Researcher: The surface this nanobody covers is a patch of helices and loops on a DNA-binding MarR family transcriptional regulator from Breznakia.

The target sequence is: MDVTLIEKCERLSAETNELAFALMRPFYEEYGINYLKLSVLREISKSDSITLNMLANKLSKAAANLSVVITTMEEEGYVKRTRSVNDKRITFIQIDKKGKEISEKSYNYIAEVFDNVLSNGNELDVLVKALEDYRDKLLTAIEK

The starting binder is: EVQLVESGGGLVQAGGSLRLSCVASGIKFSRLENAWYRQPPGNERDWVATIYLKNLYFADSVKGRFTVSRDNAKNTLYLQMNSLEPEDTATYYCWDEDNEIWGQGTLVTVSS

Structure prediction before any mutation:
């Protein structure tokens, strides 16, 4: 096992996350939204059936702290609380109209920023698959 | 062809048990997130249960009665349903996050 390559993977992951944040900073400033709020919108866009506890786990946040953020986002028009049609005791966090609009603008911003950096989508497909495989190996190691 | 196929549905008496299976073909199941949904006759599809990493989440109506598991070696997701009630009557669907696909559904009918 080449531990220097494992260390390099960890360092590159941290560096790429920092660079991605830096690329997004003008967007955050222009629209008055932060990383956590945008992350909420991206998670709830994947499913219409996400509870607060599920979302808190996915974002590695305490449910009480996230509840405050969700209440603010609801007041801002980004999200809404919706009861399950068949079980009204369940409350889901769902994306609302303003949340959809800002999410689409964020994807358009990302596409514009990367327009001259990436020649085609195949580069990212290979990277995504490699990262998924690596994630699965790490999960296997954790399960021991 | 890439698809999810549910099985194990059928007619069962109230209080009984069923185990549903969902087998992925053409792809491997996500090891991050899978879910079960159900659509009662004449109603909208409703969330039942989610497995995210090692955490299990359930709708209140099934909590304590249903459980979810994955067998990565068999590329299969399971839903164990115990103490079934007539209100559990629905077509059950599985869902996979990484591939963003739904299964075809398996009908469960719970008679009194």
């Amino acid at each position: 096992m080449d531990v220097t390559l494992i260390e390099k993977c960890e360092r590159l992951s941290a560096e790429t996350n920092e660079l991605a944040f830096a690329l997004m900073r003008p967007f955050y400033e222009e629209y008055g939204i932060n990383y956590l709020k945008l992350s909420v919108l991206r998670e709830i866009s994947k499913s219409d059936s996400i509870t607060l506890n599920m979302l808190a786990n996915k974002l590695s946040k305490a449910a009480a702290n996230l509840s405050v953020v969700i209440t603010t986002m609801e007041e801002e028009g980004y999200v809404k609380r919706t009861r399950s049609v068949n079980d009204k005791r369940i409350t889901f966090i769902q994306i609302d109209k303003k949340g959809k609009e800002i999410s689409e603008k964020s994807y358009n911003y990302i596409a514009e920023v990367f327009d001259n950096v990436l020649s085609n989508g195949n580069e990212l497909d290979v990277l995504v698959k490699a990262l998924e495989d690596y994630r699965d190996k790490l999960l296997t190691a954790i399960e021991k | 062809e890439v698809q999810l196929v549910e099985s194990g549905g059928g007619l069962v008496q109230a209080g009984g048990s069923l185990r549903l299976s969902c087998v992925a073909s053409g792809i491997k199941f996500s090891r991050l997130e899978n879910a079960w949904y159900r659509q009662p006759p004449g109603n909208e599809r409703d969330w039942v249960a989610t497995i995210y990493l090692k955490n299990l989440y359930f709708a209140d109506s099934v909590k304590g009665r249903f459980t979810v598991s994955r067998d990565n070696a068999k590329n299969t997701l399971y839903l164990q349903m115990n103490s079934l009630e007539p209100e559990d009557t629905a077509t059950y669907y599985c869902w996979d996050e990484d591939n963003e696909i739904w299964g075809q559904g398996t009908l469960v009918t719970v008679s009194s």

Modeller: Structures and binding outcomes here are all predictions from a modelled interface, not measurements. Numbering runs sequentially along each chain, with no antibody scheme. Initially, binder W47, T50 and Y57 gather around target M54, while binder R31, E33, E97 and D98 form salt bridges with target E143, K58, K46 and R135, respectively.

Researcher: Call the best design so far the incumbent. What does K54R+N55D do to it?

Modeller: Computed binding goes down. In CDR2, K54 originally rests against target E143 and N55 grazes target N57. The variant has no reliable pose, so its contacts cannot explain the loss.

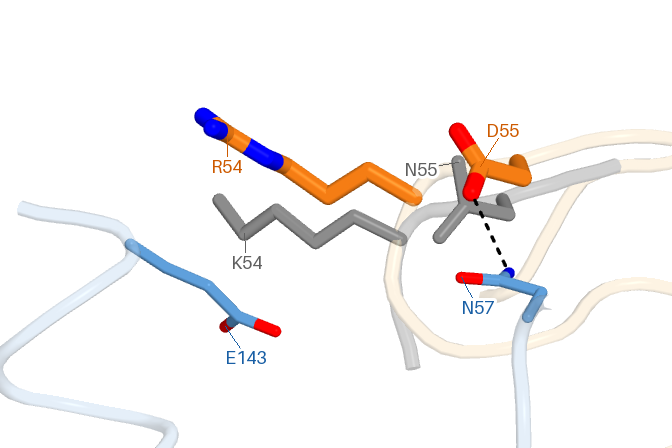
N55D and K54R near target N57 and E143, with old side chains gray, new ones orange and target residues blue. Dashes in these pictures mark polar contacts in a single prediction; a bond that most other predictions lack is treated as absent in the text.

Researcher: How about K28W+Y52K?

Modeller: It underperforms in silico. K28 in CDR1 has no stable contact, whereas Y52 in CDR2 lies against target K58. Replacing that ring with lysine could bring repulsion, but the variant's placement is uncertain and neither change is isolated.

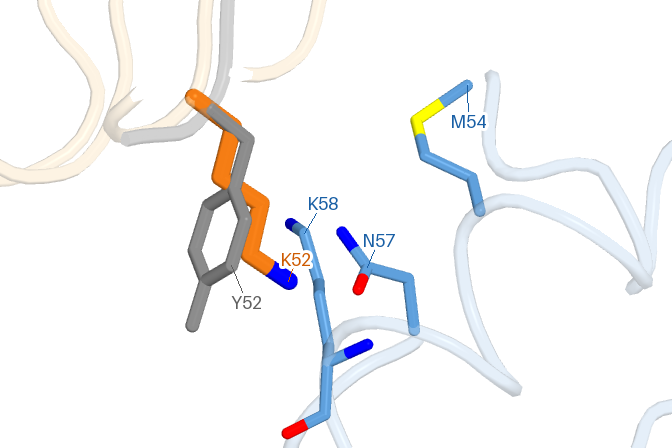
Y52K laid onto the earlier pose, near target M54, N57 and K58.

Researcher: And L32P+K54E?

Modeller: Predicted affinity is lower, so the starting design stays. L32 in CDR1 brushes target R135, and binder K54 meets target E143. Proline might distort the loop and glutamate might repel E143, though no dependable pose shows either.

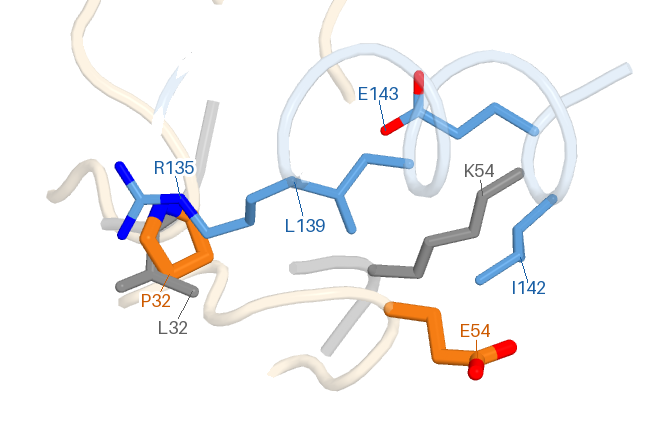
L32P and K54E beside target R135, L139, I142 and E143.

Researcher: What happens with L32V+E97R?

Modeller: Computed binding goes up, and both changes carry forward. Binder V32 settles against target R135, which leucine only brushed. In CDR3, R97 gives up the salt bridge to target K46 and lies against it, near the positive charges of both K46 and target K58. That looks unfavorable, so valine's fit may compensate, but the effects cannot be separated.

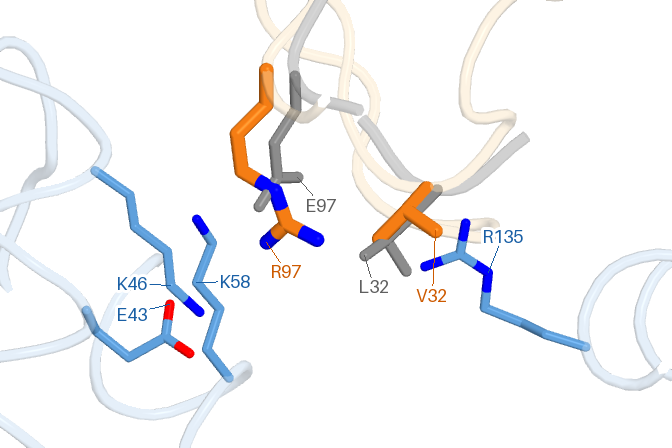
E97R and L32V with target E43, K46, K58 and R135.

Researcher: From there, V32S+N55S+D98N?

Modeller: A predicted loss, with no trustworthy pose. In the incumbent, V32 contacts target R135, D98 in CDR3 pairs with its charge despite nearby target E132, and N55 skims target N57. Removing both a nonpolar contact and a charge partner from R135 is a plausible cause.

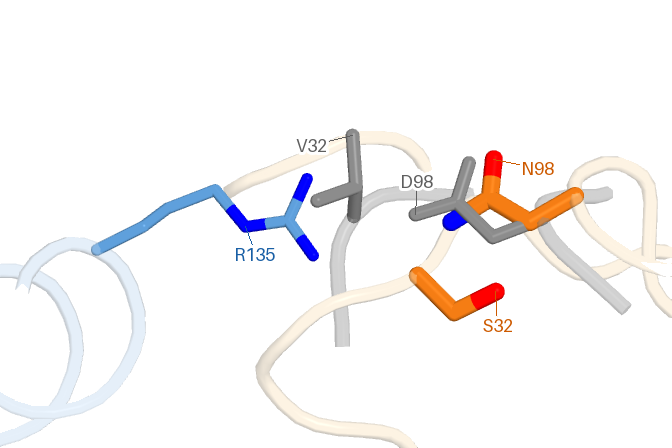
V32S and D98N laid onto the earlier pose, beside target R135.

Researcher: What about R31G+K54T+Y57D?

Modeller: Computed binding goes down sharply. The incumbent's R31, in CDR1, touches target L139, hydrogen-bonds to T140 and the D136 backbone, and pairs with E143. Binder K54 now meets target I142, while Y57 in CDR2 covers target M54 and hydrogen-bonds to N57. Shrinking all these side chains probably sacrifices too much contact, though the variant cannot be placed reliably.

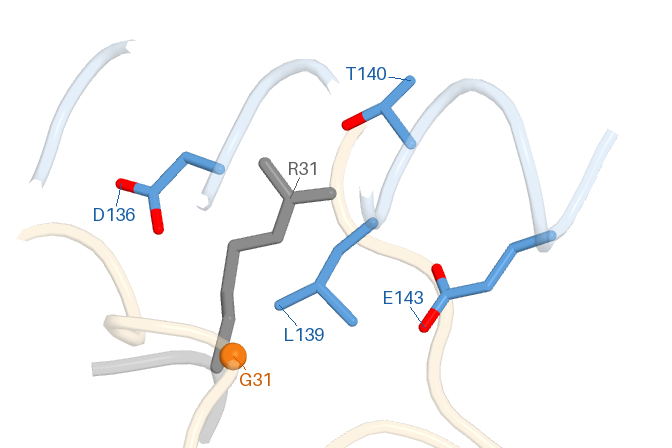
R31G with target D136, L139, T140 and E143.

Researcher: And R31T+A59F?

Modeller: It underperforms the incumbent in silico, and its pose is unresolved. Threonine cannot reproduce arginine's salt bridge to target E143, while phenylalanine may crowd the spot where A59 in CDR2 grazes target I90. Either change could be responsible.

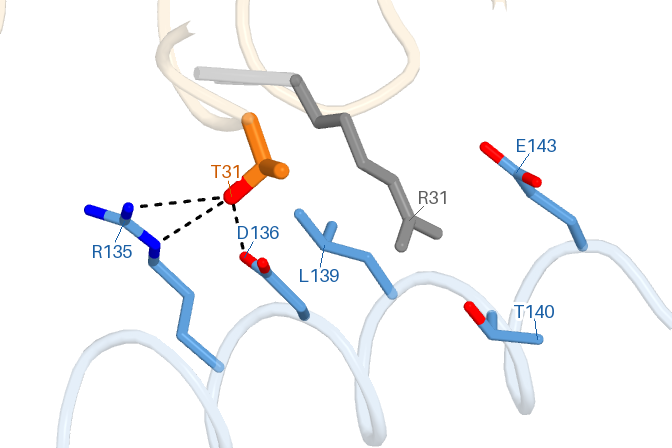
R31T with target R135, D136, L139, T140 and E143.

Researcher: How does E33W+E100Q fare?

Modeller: Predicted affinity is higher, making this the incumbent. In CDR1, W33 trades the salt bridge with target K58 for packing against I50, M54 and K58. A broad ring plausibly suits those nonpolar side chains and lysine's hydrocarbon stem. In CDR3, Q100 hydrogen-bonds to the backbone of target K46, where glutamate had no lasting contact, so both changes may contribute. Binder K54 and R97 also gain hydrogen bonds to the target backbone at I142 and E43, respectively, while binder R31 loses its packing against target D136.

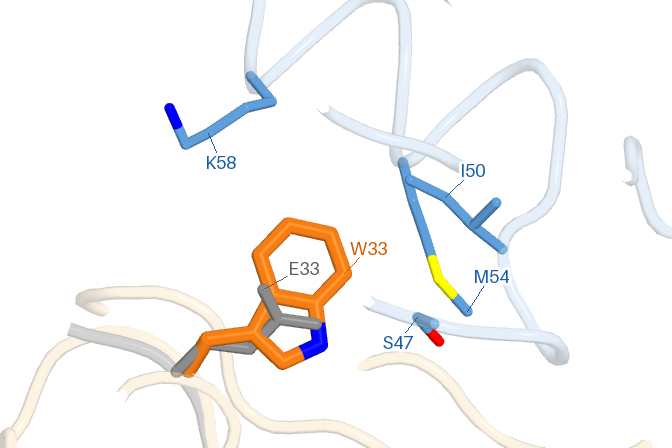
E33W among target S47, I50, M54 and K58.

Researcher: What does V32S+D98W give?

Modeller: A large predicted loss. Binder V32 and D98 both engage target R135, and again both are replaced. Tryptophan adds bulk and cannot form the salt bridge, but without a credible pose that explanation remains an inference.

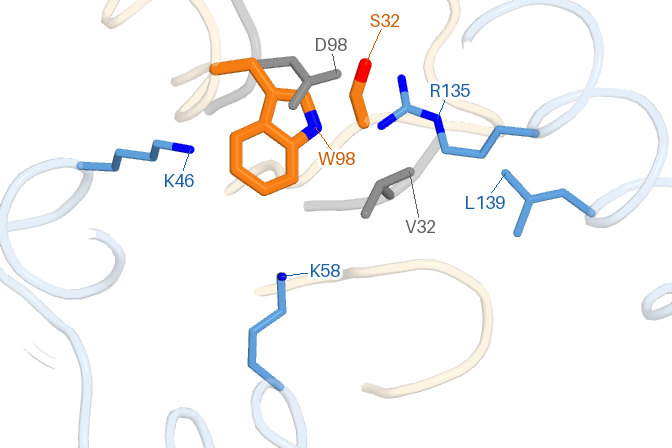
D98W and V32S laid onto the earlier pose, near target K46, K58, R135 and L139.

Researcher: And S30Y+A59V+D98N?

Modeller: Predicted affinity is much lower, and no clear pose emerges. Beforehand, S30 in CDR1 has no regular partner, binder A59 just reaches target I90, and binder D98 pairs with target R135. Losing that charge now accompanies a loss even with V32 intact, which suggests the aspartate matters, although added bulk at 30 or 59 could also hurt.

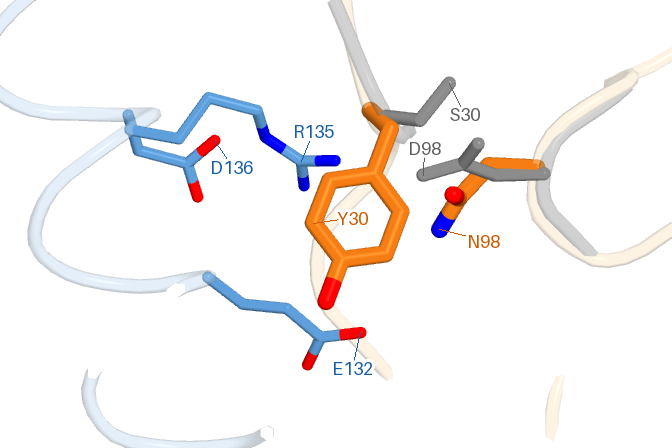
S30Y and D98N near target E132, R135 and D136.

Researcher: What about L53I+N55S?

Modeller: It outperforms the incumbent in silico and replaces it. Both CDR2 positions go from glancing to definite contact: I53 sits against target L139, and S55 hydrogen-bonds to target N57. Different branching and a shorter polar side chain may simply fit these partners better.

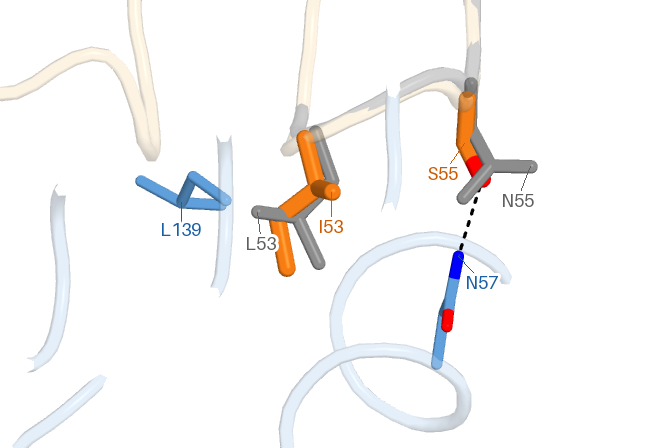
L53I and N55S with target N57 and L139.

Researcher: How does S30Q+S55Q compare?

Modeller: Computed binding goes down, so both serines stay. Binder Q55 keeps the hydrogen bond to target N57 and adds packing, while Q30, like serine, only skims target R135 and D136, and no longer brushes L139. Those contacts hardly explain the loss. Elsewhere, binder R31 loses its bonds to target T140 and E143, and framework R70 pairs with E143 instead, a rearrangement of uncertain cost.

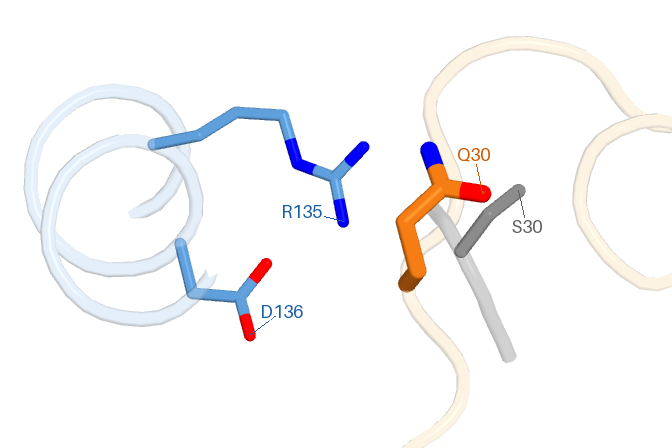
S30Q beside target R135 and D136.

Researcher: And R31F+F58Y+N99K?

Modeller: A predicted gain, and these changes are kept. Their own contacts do not explain it. Binder F31 gives up arginine's hydrogen bonds and salt bridge and merely grazes target L139. Y58 in CDR2 loses a faint contact with target I90, and position 99 in CDR3 has no consistent partner before or after. The benefit may be indirect: binder S30 now nestles against target D136 with a hydrogen bond, and framework R70 takes over the salt bridge to target E143.

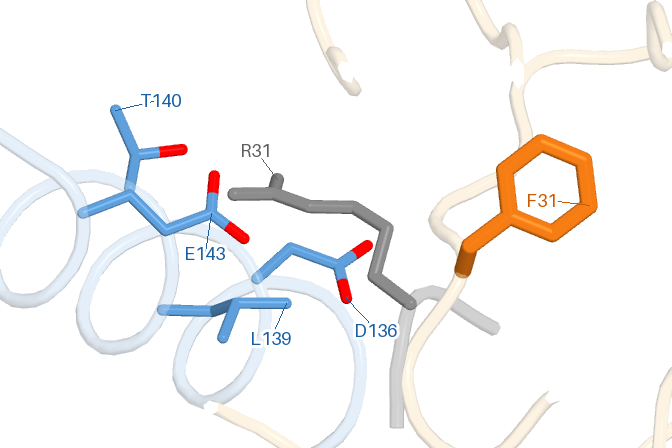
R31F with target D136, L139, T140 and E143.

Researcher: What happens with W33E+Y57S?

Modeller: Computed binding goes down steeply. Binder E33 regains its salt bridge with target K58 but loses tryptophan's packing against I50, M54 and K58. Binder S57 still touches target M54, yet loses tyrosine's contact with N53 and hydrogen bond to N57. The charge pair apparently cannot make up for removing both rings.

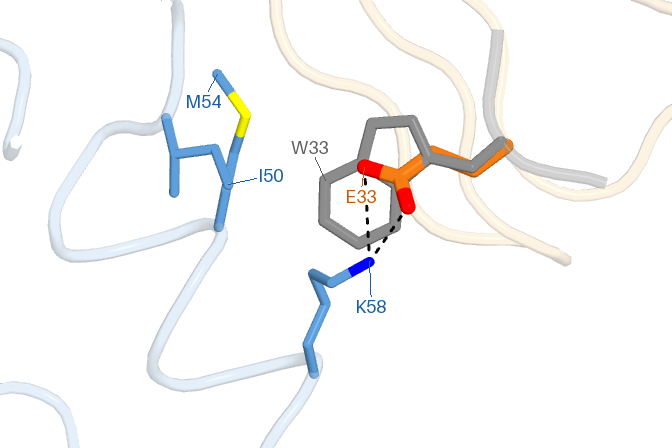
W33E among target I50, M54 and K58.

Researcher: And Y57W+W95L?

Modeller: It underperforms by a wide margin in silico. Binder Y57 engages target N53, M54 and N57, and W95 in CDR3 leans on target K46 and S47, but neither replacement holds a stable contact. Binder S30 also lets go of target D136, and binder T50 of target M54, suggesting wider disruption that cannot be assigned to either change alone.

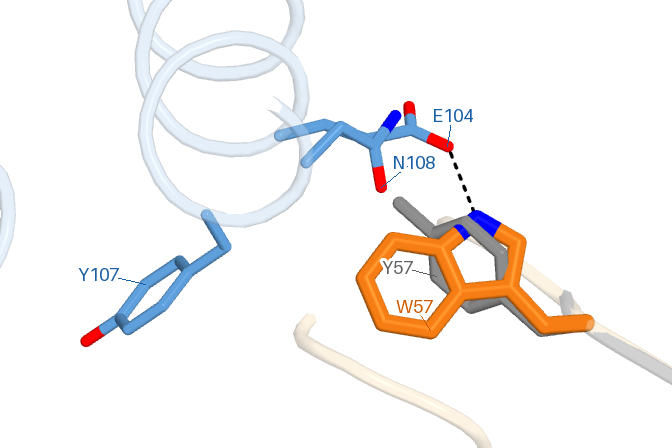
Y57W with the old binder laid onto the new pose, near target E104, Y107 and N108.

Researcher: Which design comes out best overall?

Modeller: The one carrying R31F+L32V+E33W+L53I+N55S+F58Y+E97R+N99K+E100Q. Its predicted affinity is far higher than the starting design's, and its interface is modelled with confidence.

Its sequence is: EVQLVESGGGLVQAGGSLRLSCVASGIKFSFVWNAWYRQPPGNERDWVATIYIKSLYYADSVKGRFTVSRDNAKNTLYLQMNSLEPEDTATYYCWDRDKQIWGQGTLVTVSS

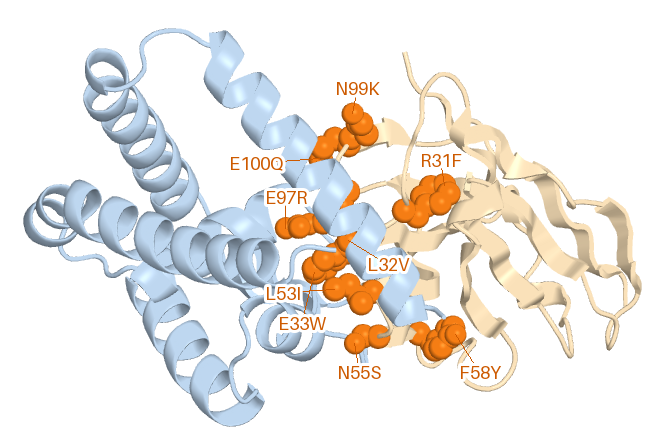
The final complex, with the target pale blue, the binder pale orange and side chains that differ from the start as orange spheres.

Researcher: So what does this target want from a binder?

Modeller: The predictions favor aromatic cover around target I50, M54 and K58, supplied by binder W33, W47, Y52 and Y57, plus W95 against target K46 and S47. At target R135, they favor a compact nonpolar side chain at binder 32 and a negative charge at 98.

Polar partners surround that core. Small serines at binder 30 and 55 hydrogen-bond to target D136 and N57, binder K54 and Q100 reach the target backbone, and binder R97 ends up salt-bridged to target E43. The framework contributes too: Y37 meets target S49, R70 pairs with target E143, and D46, D60 and S61 hold the target loop from S84 to R89.

The predictions disfavor variants that neutralize binder D98, replace those aromatics, or put charges at 52 or 57, while arginine at 31 is replaceable in at least one setting. Because every variant combines changes, these preferences are inferences about individual positions.